# A minibinder against the toxin RelE

A histidine on one of the target's helices offered a binder two things at once: a ring to rest against and nitrogens for hydrogen bonding. The target was the addiction module toxin RelE from an unclassified Quinella, and its partner was a 71-residue minibinder. Every structure and binding outcome here came from prediction, and none was measured.

Target sequence: MQIIPTKKFNDDVEFYIRKKKFLKIHADIKTVTDELEKGNFVGDRLEGLDLPENTAAYKVLVANSSANVGKSHGFRLIYYLAIADEIYLLAIYSKKDDIRVVSDKRIEQLIEILLRPEEE

Starting binder: SEERYDRAFDESERFLRELKEEVEEEIAAAGLSRRERRRRRFSRYYVVQMAADLMLLGLLREVYEEEAREQ

The two are predicted to dock like this:
């Protein structure tokens, strides 16, 4: 499996480091990416999304160790299992940041960006 | 002090910016398609971001230790 962070995901991580000072977020993310590298698609499969056949989106609960909170009050990490054994990290948000919660519609938009042909 | 902590954040941010510039030079030299450049860019950015965050953690530890000695 190849794990590919996206711009949105990197921006989210930078926000939590720089603005919220959650300095351990990379270690928290590693708990998920270690499982994904083994082929274990942790979290809940998101249903009802308009996605290409044989692909799926997942939401996984992640502890926020910087804030000493477990998975139920920590981060939500959204990832997309694409064709060809590629996993795109789409977004990460803290449950406590209402304005950063990623909706199903936003998830579809993030995936559309990945699938859109680049201008050449 | 707050000033020392703020300087540590600024220093790591500058370091990250420099690393991102190096990534852009590598990508520009590689002869990749626009899609391949985008994928490489953000994978590389995550790695260099982690390096800068580890540097930040070390700098903050040093600030803490220096201020503890001055008490």

The binder's second helix made most of the contacts, running from the target's acidic tail, past its strands, to that histidine, His26. Each design was compared with the parent sequence, meaning the best one so far.

## Along the binder's second helix

The R39Q and S43W design was scored first, and the predicted verdict was detrimental. Binder Arg39 had hydrogen-bonded to target Gln2 and formed a salt bridge with Glu86, while binder Ser43 only grazed target Ile4 and Pro5. No reliable complex emerged, so either the lost charge or the added bulk could have been responsible.

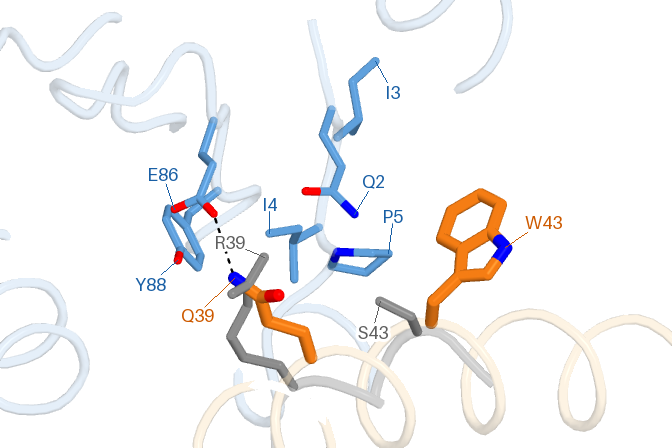
R39Q and S43W near target Gln2, Ile4, Pro5 and Glu86, with old side chains gray, new ones orange and target residues blue. These views use one predicted model apiece and draw its polar contacts as dashes; some don't hold up in repeat predictions, and the text doesn't count them.

Under Q49S, predicted affinity moved downward. Binder Gln49 had rested against target Glu14, whereas the shorter serine scarcely reached Glu14 or His26, and binder Tyr46 lost its contact with target Asn10. In these surroundings, serine apparently replaced little of what glutamine had supplied.

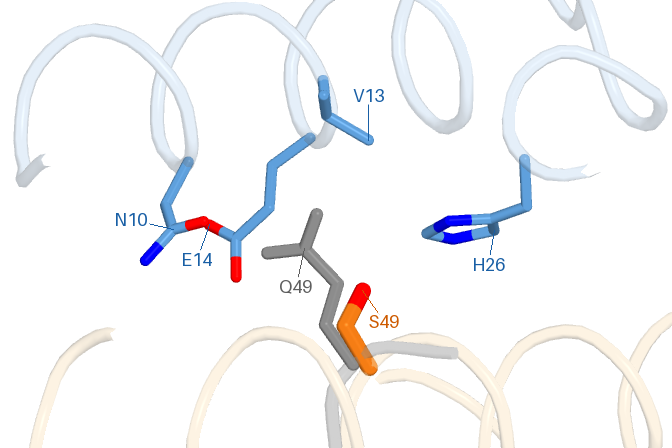
Q49S beside target Asn10, Glu14 and His26.

With Y46H, expected affinity decreased. Binder Tyr46 had nestled among target Pro5, Phe9, Asn10 and His26, hydrogen-bonding to the last. The binder now shifted, leaving its new histidine just brushing target Ile113 and Pro117. A smaller, more polar ring probably filled that partly hydrophobic pocket poorly.

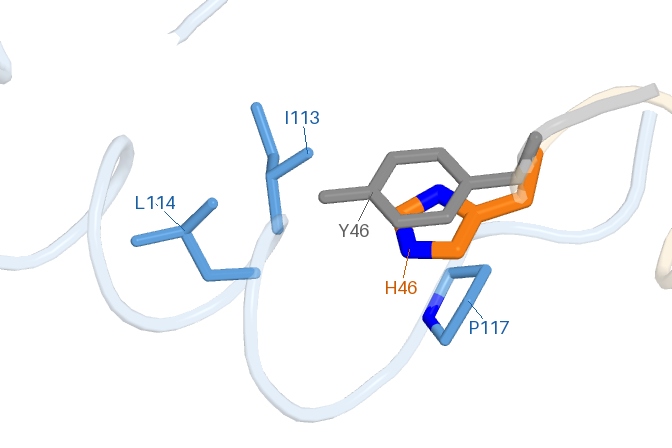
Y46H near target Ile113 and Pro117, with the old binder laid onto the new pose.

## Charged residues around the rim

Our model estimated that S12I with R39L greatly diminished binding. Ser12, on the binder's first helix, had hydrogen-bonded to target Arg18, and binder Arg39 had paired with target Glu86. Hydrocarbon side chains could do neither job, which may explain why no dependable placement was found.

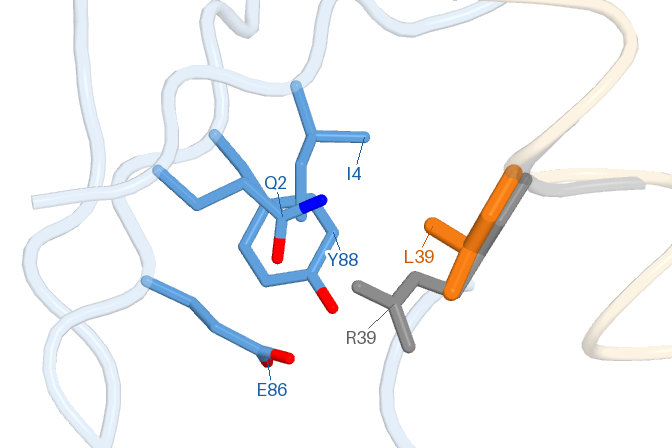
R39L near target Gln2 and Glu86, with the variant laid onto the earlier pose.

The S12A and R34E design, scored against the target, showed a large predicted loss in affinity and no trustworthy bound arrangement. Alanine removed the hydroxyl that had engaged target Arg18. Binder Arg34 had lain against target Glu118 and Glu119, bonding to the latter's backbone, so glutamate there plausibly met repulsion. The two effects could not be separated.

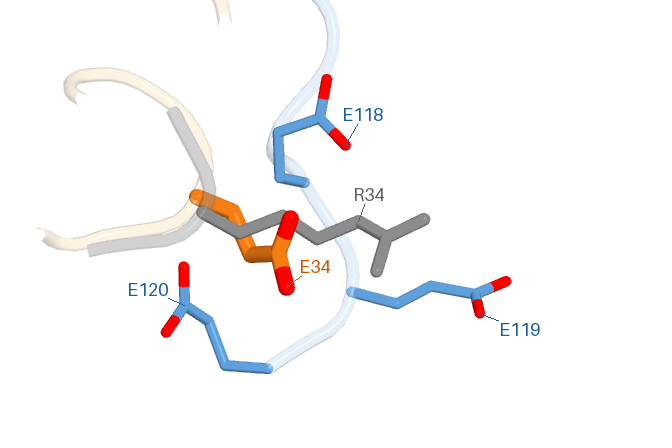
R34E near target Glu118, Glu119 and Glu120, with the variant laid onto the earlier pose.

For S33L with R38G, the computed verdict was strongly detrimental. Ser33, in the binder's loop, had no lasting contact, but binder Arg38 had hydrogen-bonded to the backbone of target Ile113 and formed a salt bridge with Glu118. This design could not be placed with confidence either. Glycine removed that long side chain and may also have loosened the helix.

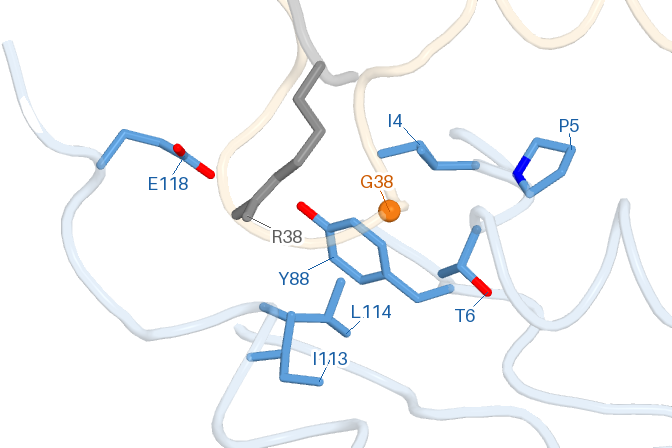
R38G near target Ile113, Leu114 and Glu118, with the variant laid onto the earlier pose.

## The target's Thr6, Lys7 and nearby tail

Under F42A and Q49S together, predicted affinity hardly moved, so the starting binder remained the parent sequence. Binder Phe42 had covered target Thr6 and Lys7. Alanine kept Thr6 and the backbone hydrogen bond to target Asn10, while binder Ser49 again made only glancing contacts. Since Q49S alone had hurt, alanine seemed to compensate, perhaps through a new contact between binder Arg39 and target Ile4.

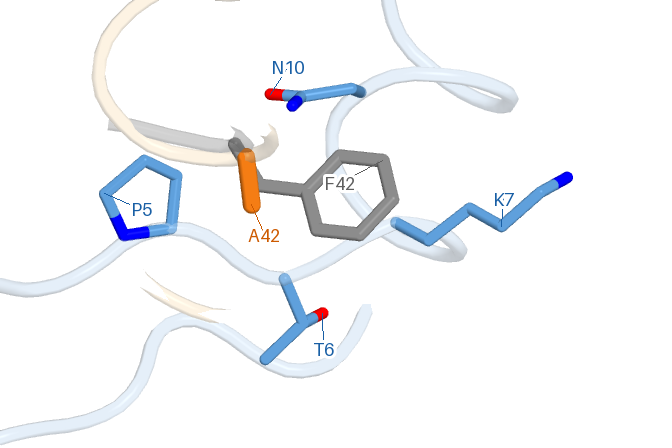
F42A beside target Thr6, Lys7 and Asn10.

With F42W, expected affinity increased sharply, and this design became the parent sequence. Tryptophan retained the contacts with target Thr6, Lys7 and Asn10 and also reached Leu114, whose backbone gained a hydrogen bond from binder Arg38. The larger ring probably helped by bridging two stretches of the target that lay far apart in sequence.

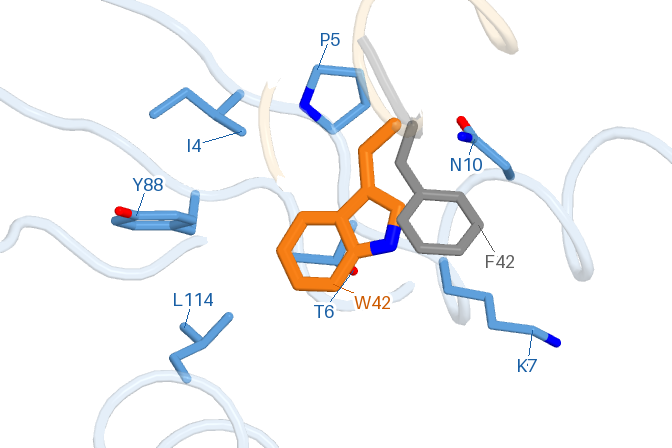
F42W among target Thr6, Lys7, Asn10 and Leu114.

Our model estimated that R34K with W42Q diminished binding severely. Binder Lys34 stayed against the tail but lacked the salt bridge that arginine now made with target Glu119. Binder Gln42 added a hydrogen bond to target Asn10 yet lost Leu114, and binder Tyr46 slipped off target Asn10. Extra hydrogen bonding seemed a poor exchange for the broad ring, although lysine may have shared the blame.

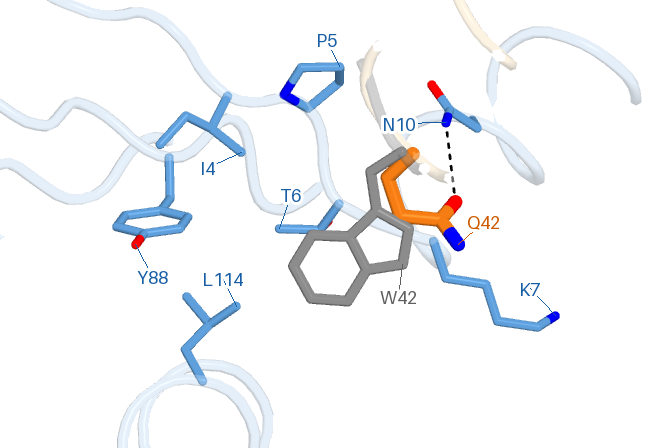
W42Q among target Thr6, Lys7, Asn10 and Leu114.

The R34P and R39K design showed a predicted gain in affinity, and both substitutions were carried forward. Binder Pro34 gave up the salt bridge to target Glu119 and sat against Glu118 and Glu120. Binder Lys39 kept the pairing with target Glu86, trading the bond to Gln2 for contact with Ile4. Elsewhere, binder Arg38 gained a salt bridge to target Glu118, and binder Trp42 reached target Tyr88. Proline often suits the start of a helix and may have steadied this one, but neither substitution was tested alone.

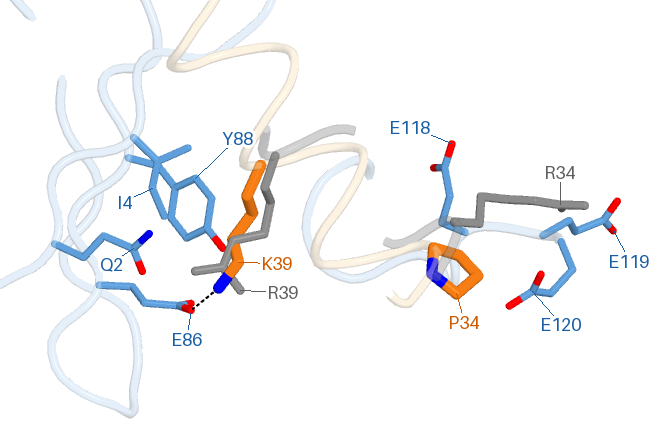
R39K and R34P near target Ile4, Glu86, Glu118 and Glu120.

## The two ends of the interface

For F9Y with M50Q, the computed verdict was inconsequential, and neither was kept. Binder Tyr9 preserved the backbone hydrogen bond to target Arg18 but lost phenylalanine's packing against Arg18 and Lys21. Binder Gln50 leaned on target His26 as methionine had, suggesting that a polar chain of similar length could serve there.

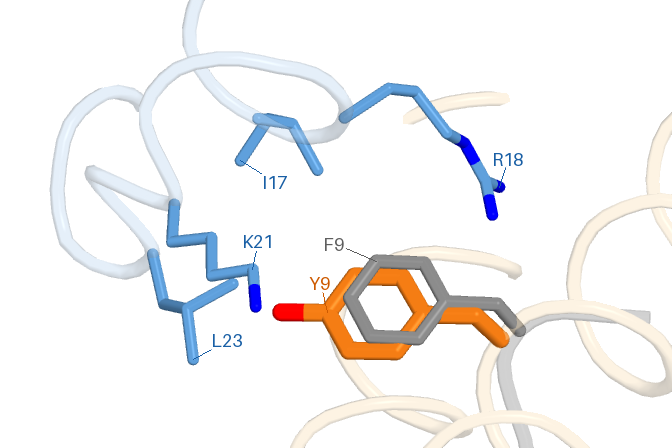
F9Y beside target Arg18 and Lys21.

Under P34R and R38I, modelled affinity moved downward. The binder's restored Arg34 touched target Glu118 but not Glu120. Binder Ile38 held no steady contact, forfeiting the bonds to the target's Ile113 and Leu114 backbone and the salt bridge to Glu118. Binder Trp42 also lost target Tyr88 and Leu114 while gaining packing against Asn10. Arginine at position 38 had probably helped fasten this end.

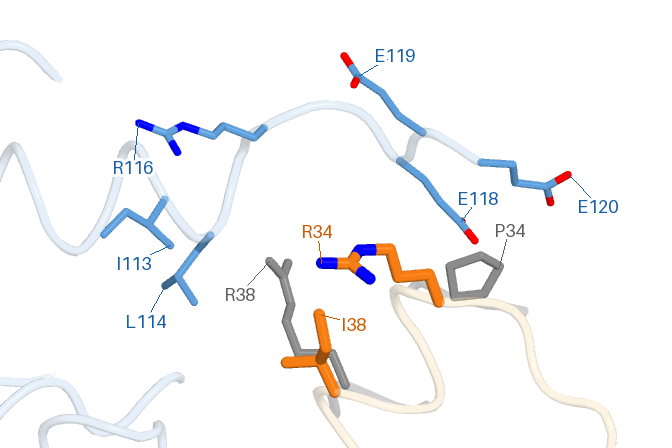
P34R and R38I near target Ile113, Leu114 and Glu118.

## Around the target's Pro5, Glu14 and His26

With S43F and L57M, expected affinity stayed about level, and the parent sequence stood. Binder Phe43 settled against target Pro5, which serine had only skimmed, and binder Met57 took over leucine's contact with target Leu23. The added contact brought no evident benefit.

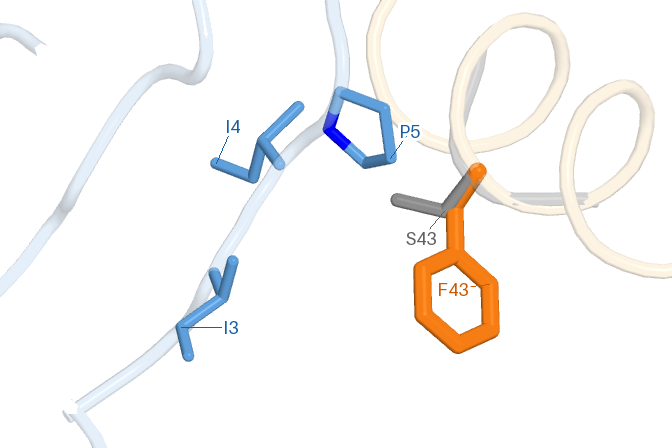
S43F beside target Ile3, Ile4 and Pro5.

Our model estimated that F9L with Q49N diminished binding. Binder Leu9 kept the backbone bond to target Arg18 but lost the packing against Arg18 and Lys21. Binder Asn49 still touched target Glu14 but lacked the hydrogen bond that glutamine now made to the backbone of target Asn10. Because similar losses at position 9 had been tolerated, the shorter amide seemed the likelier cause.

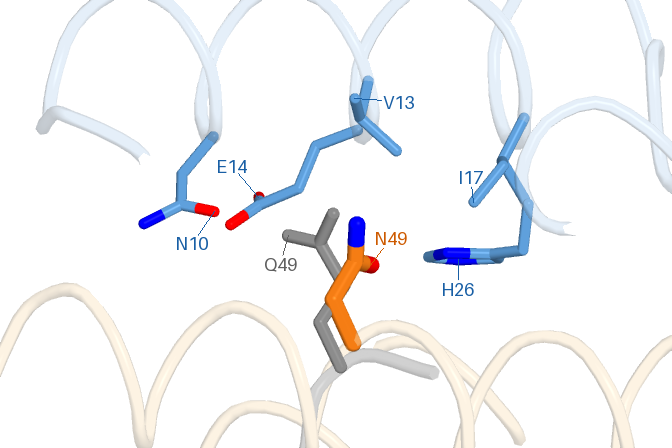
Q49N beside target Asn10, Glu14 and His26.

The Y46Q and Q49Y design showed a large predicted loss in affinity. Binder Tyr46 had filled the pocket lined by target Pro5, Phe9, Asn10, His26 and Ile29, with binder Gln49 alongside on target Glu14. No convincing complex remained, suggesting that a ring one helical turn away could not stand in for the original.

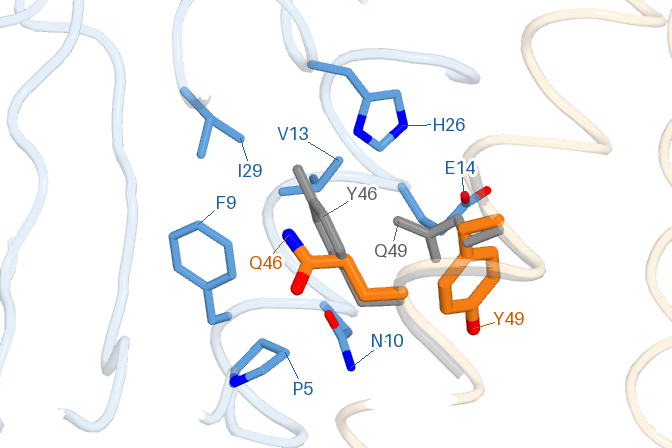
Y46Q and Q49Y near target Pro5, Phe9, Glu14 and His26.

For E13D with Q49F, the predicted verdict was strongly detrimental. Binder Asp13 formed a salt bridge with target Arg18, which glutamate had hardly reached. Binder Phe49 lay against target Asn10 and Glu14 without glutamine's hydrogen bond. A bulky nonpolar ring may have suited that polar spot badly, but the contacts did not explain so large a loss.

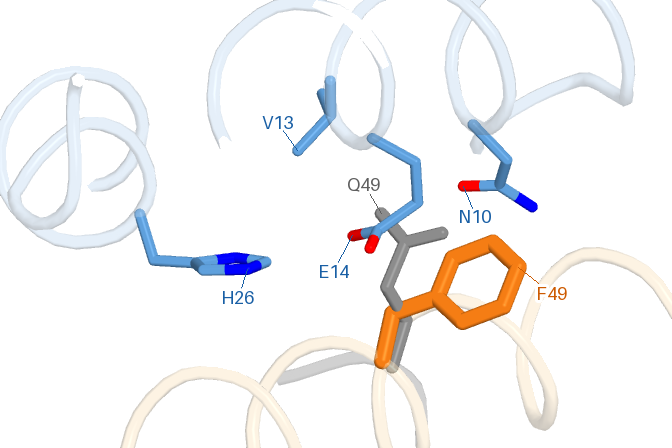
Q49F beside target Asn10, Val13 and Glu14.

Under Y46F and Q49S, predicted affinity moved upward, and both substitutions were kept. Binder Phe46 stayed in the pocket, giving up the contact with target Asn10 and the hydrogen bond to His26. Binder Ser49 lost glutamine's bond to target Asn10 but bonded to both Glu14 and His26. That histidine also gained a bond from the backbone of binder Met50 and lost one from binder Asp53. The binder's Asp53 and Leu56 reached target Leu23, while its Trp42 left target Tyr88. Serine had made little contact beside tyrosine, so removing the ring's hydroxyl may have freed the histidine for new partners, although the parent sequence had changed elsewhere too.

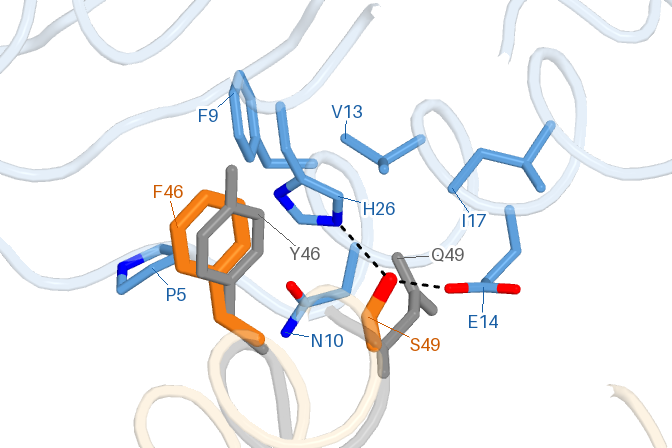
Y46F and Q49S among target Pro5, Phe9, Glu14 and His26.

## The whole interface

That design was the best overall. Carrying R34P, R39K, F42W, Y46F and Q49S, it was predicted to bind far better than the starting binder.

Final sequence: SEERYDRAFDESERFLRELKEEVEEEIAAAGLSPRERRKRRWSRYFVVSMAADLMLLGLLREVYEEEAREQ

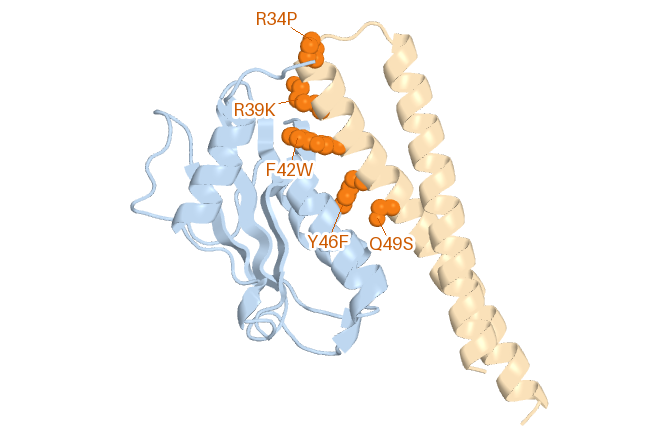
The final complex, with the target pale blue, the binder pale orange and side chains that differ from the start as orange spheres.

So what did this target want? The predictions favored two aromatic anchors on the binder's second helix. Tryptophan at 42, reaching from target Thr6 and Lys7 to Leu114, gave the only gain traced to a single substitution. Phenylalanine at 46 filled the pocket beside target His26, paired with serine at 49 for hydrogen bonding. Toward the target's acidic residues, the predictions favored arginine at 38 and a positive charge at 39, with lysine there accompanied by proline at 34. Binder Ser12 seemed worth keeping for target Arg18, though it was never changed alone, while binder positions 43, 50 and 57 appeared more tolerant.

The predictions disfavored histidine at 46 and, on its own beside binder Tyr46, serine at 49. On the weaker evidence of paired substitutions, they also argued against an acid at 34, uncharged residues at 38 or 39, glutamine at either anchor, and aromatic rings at 49.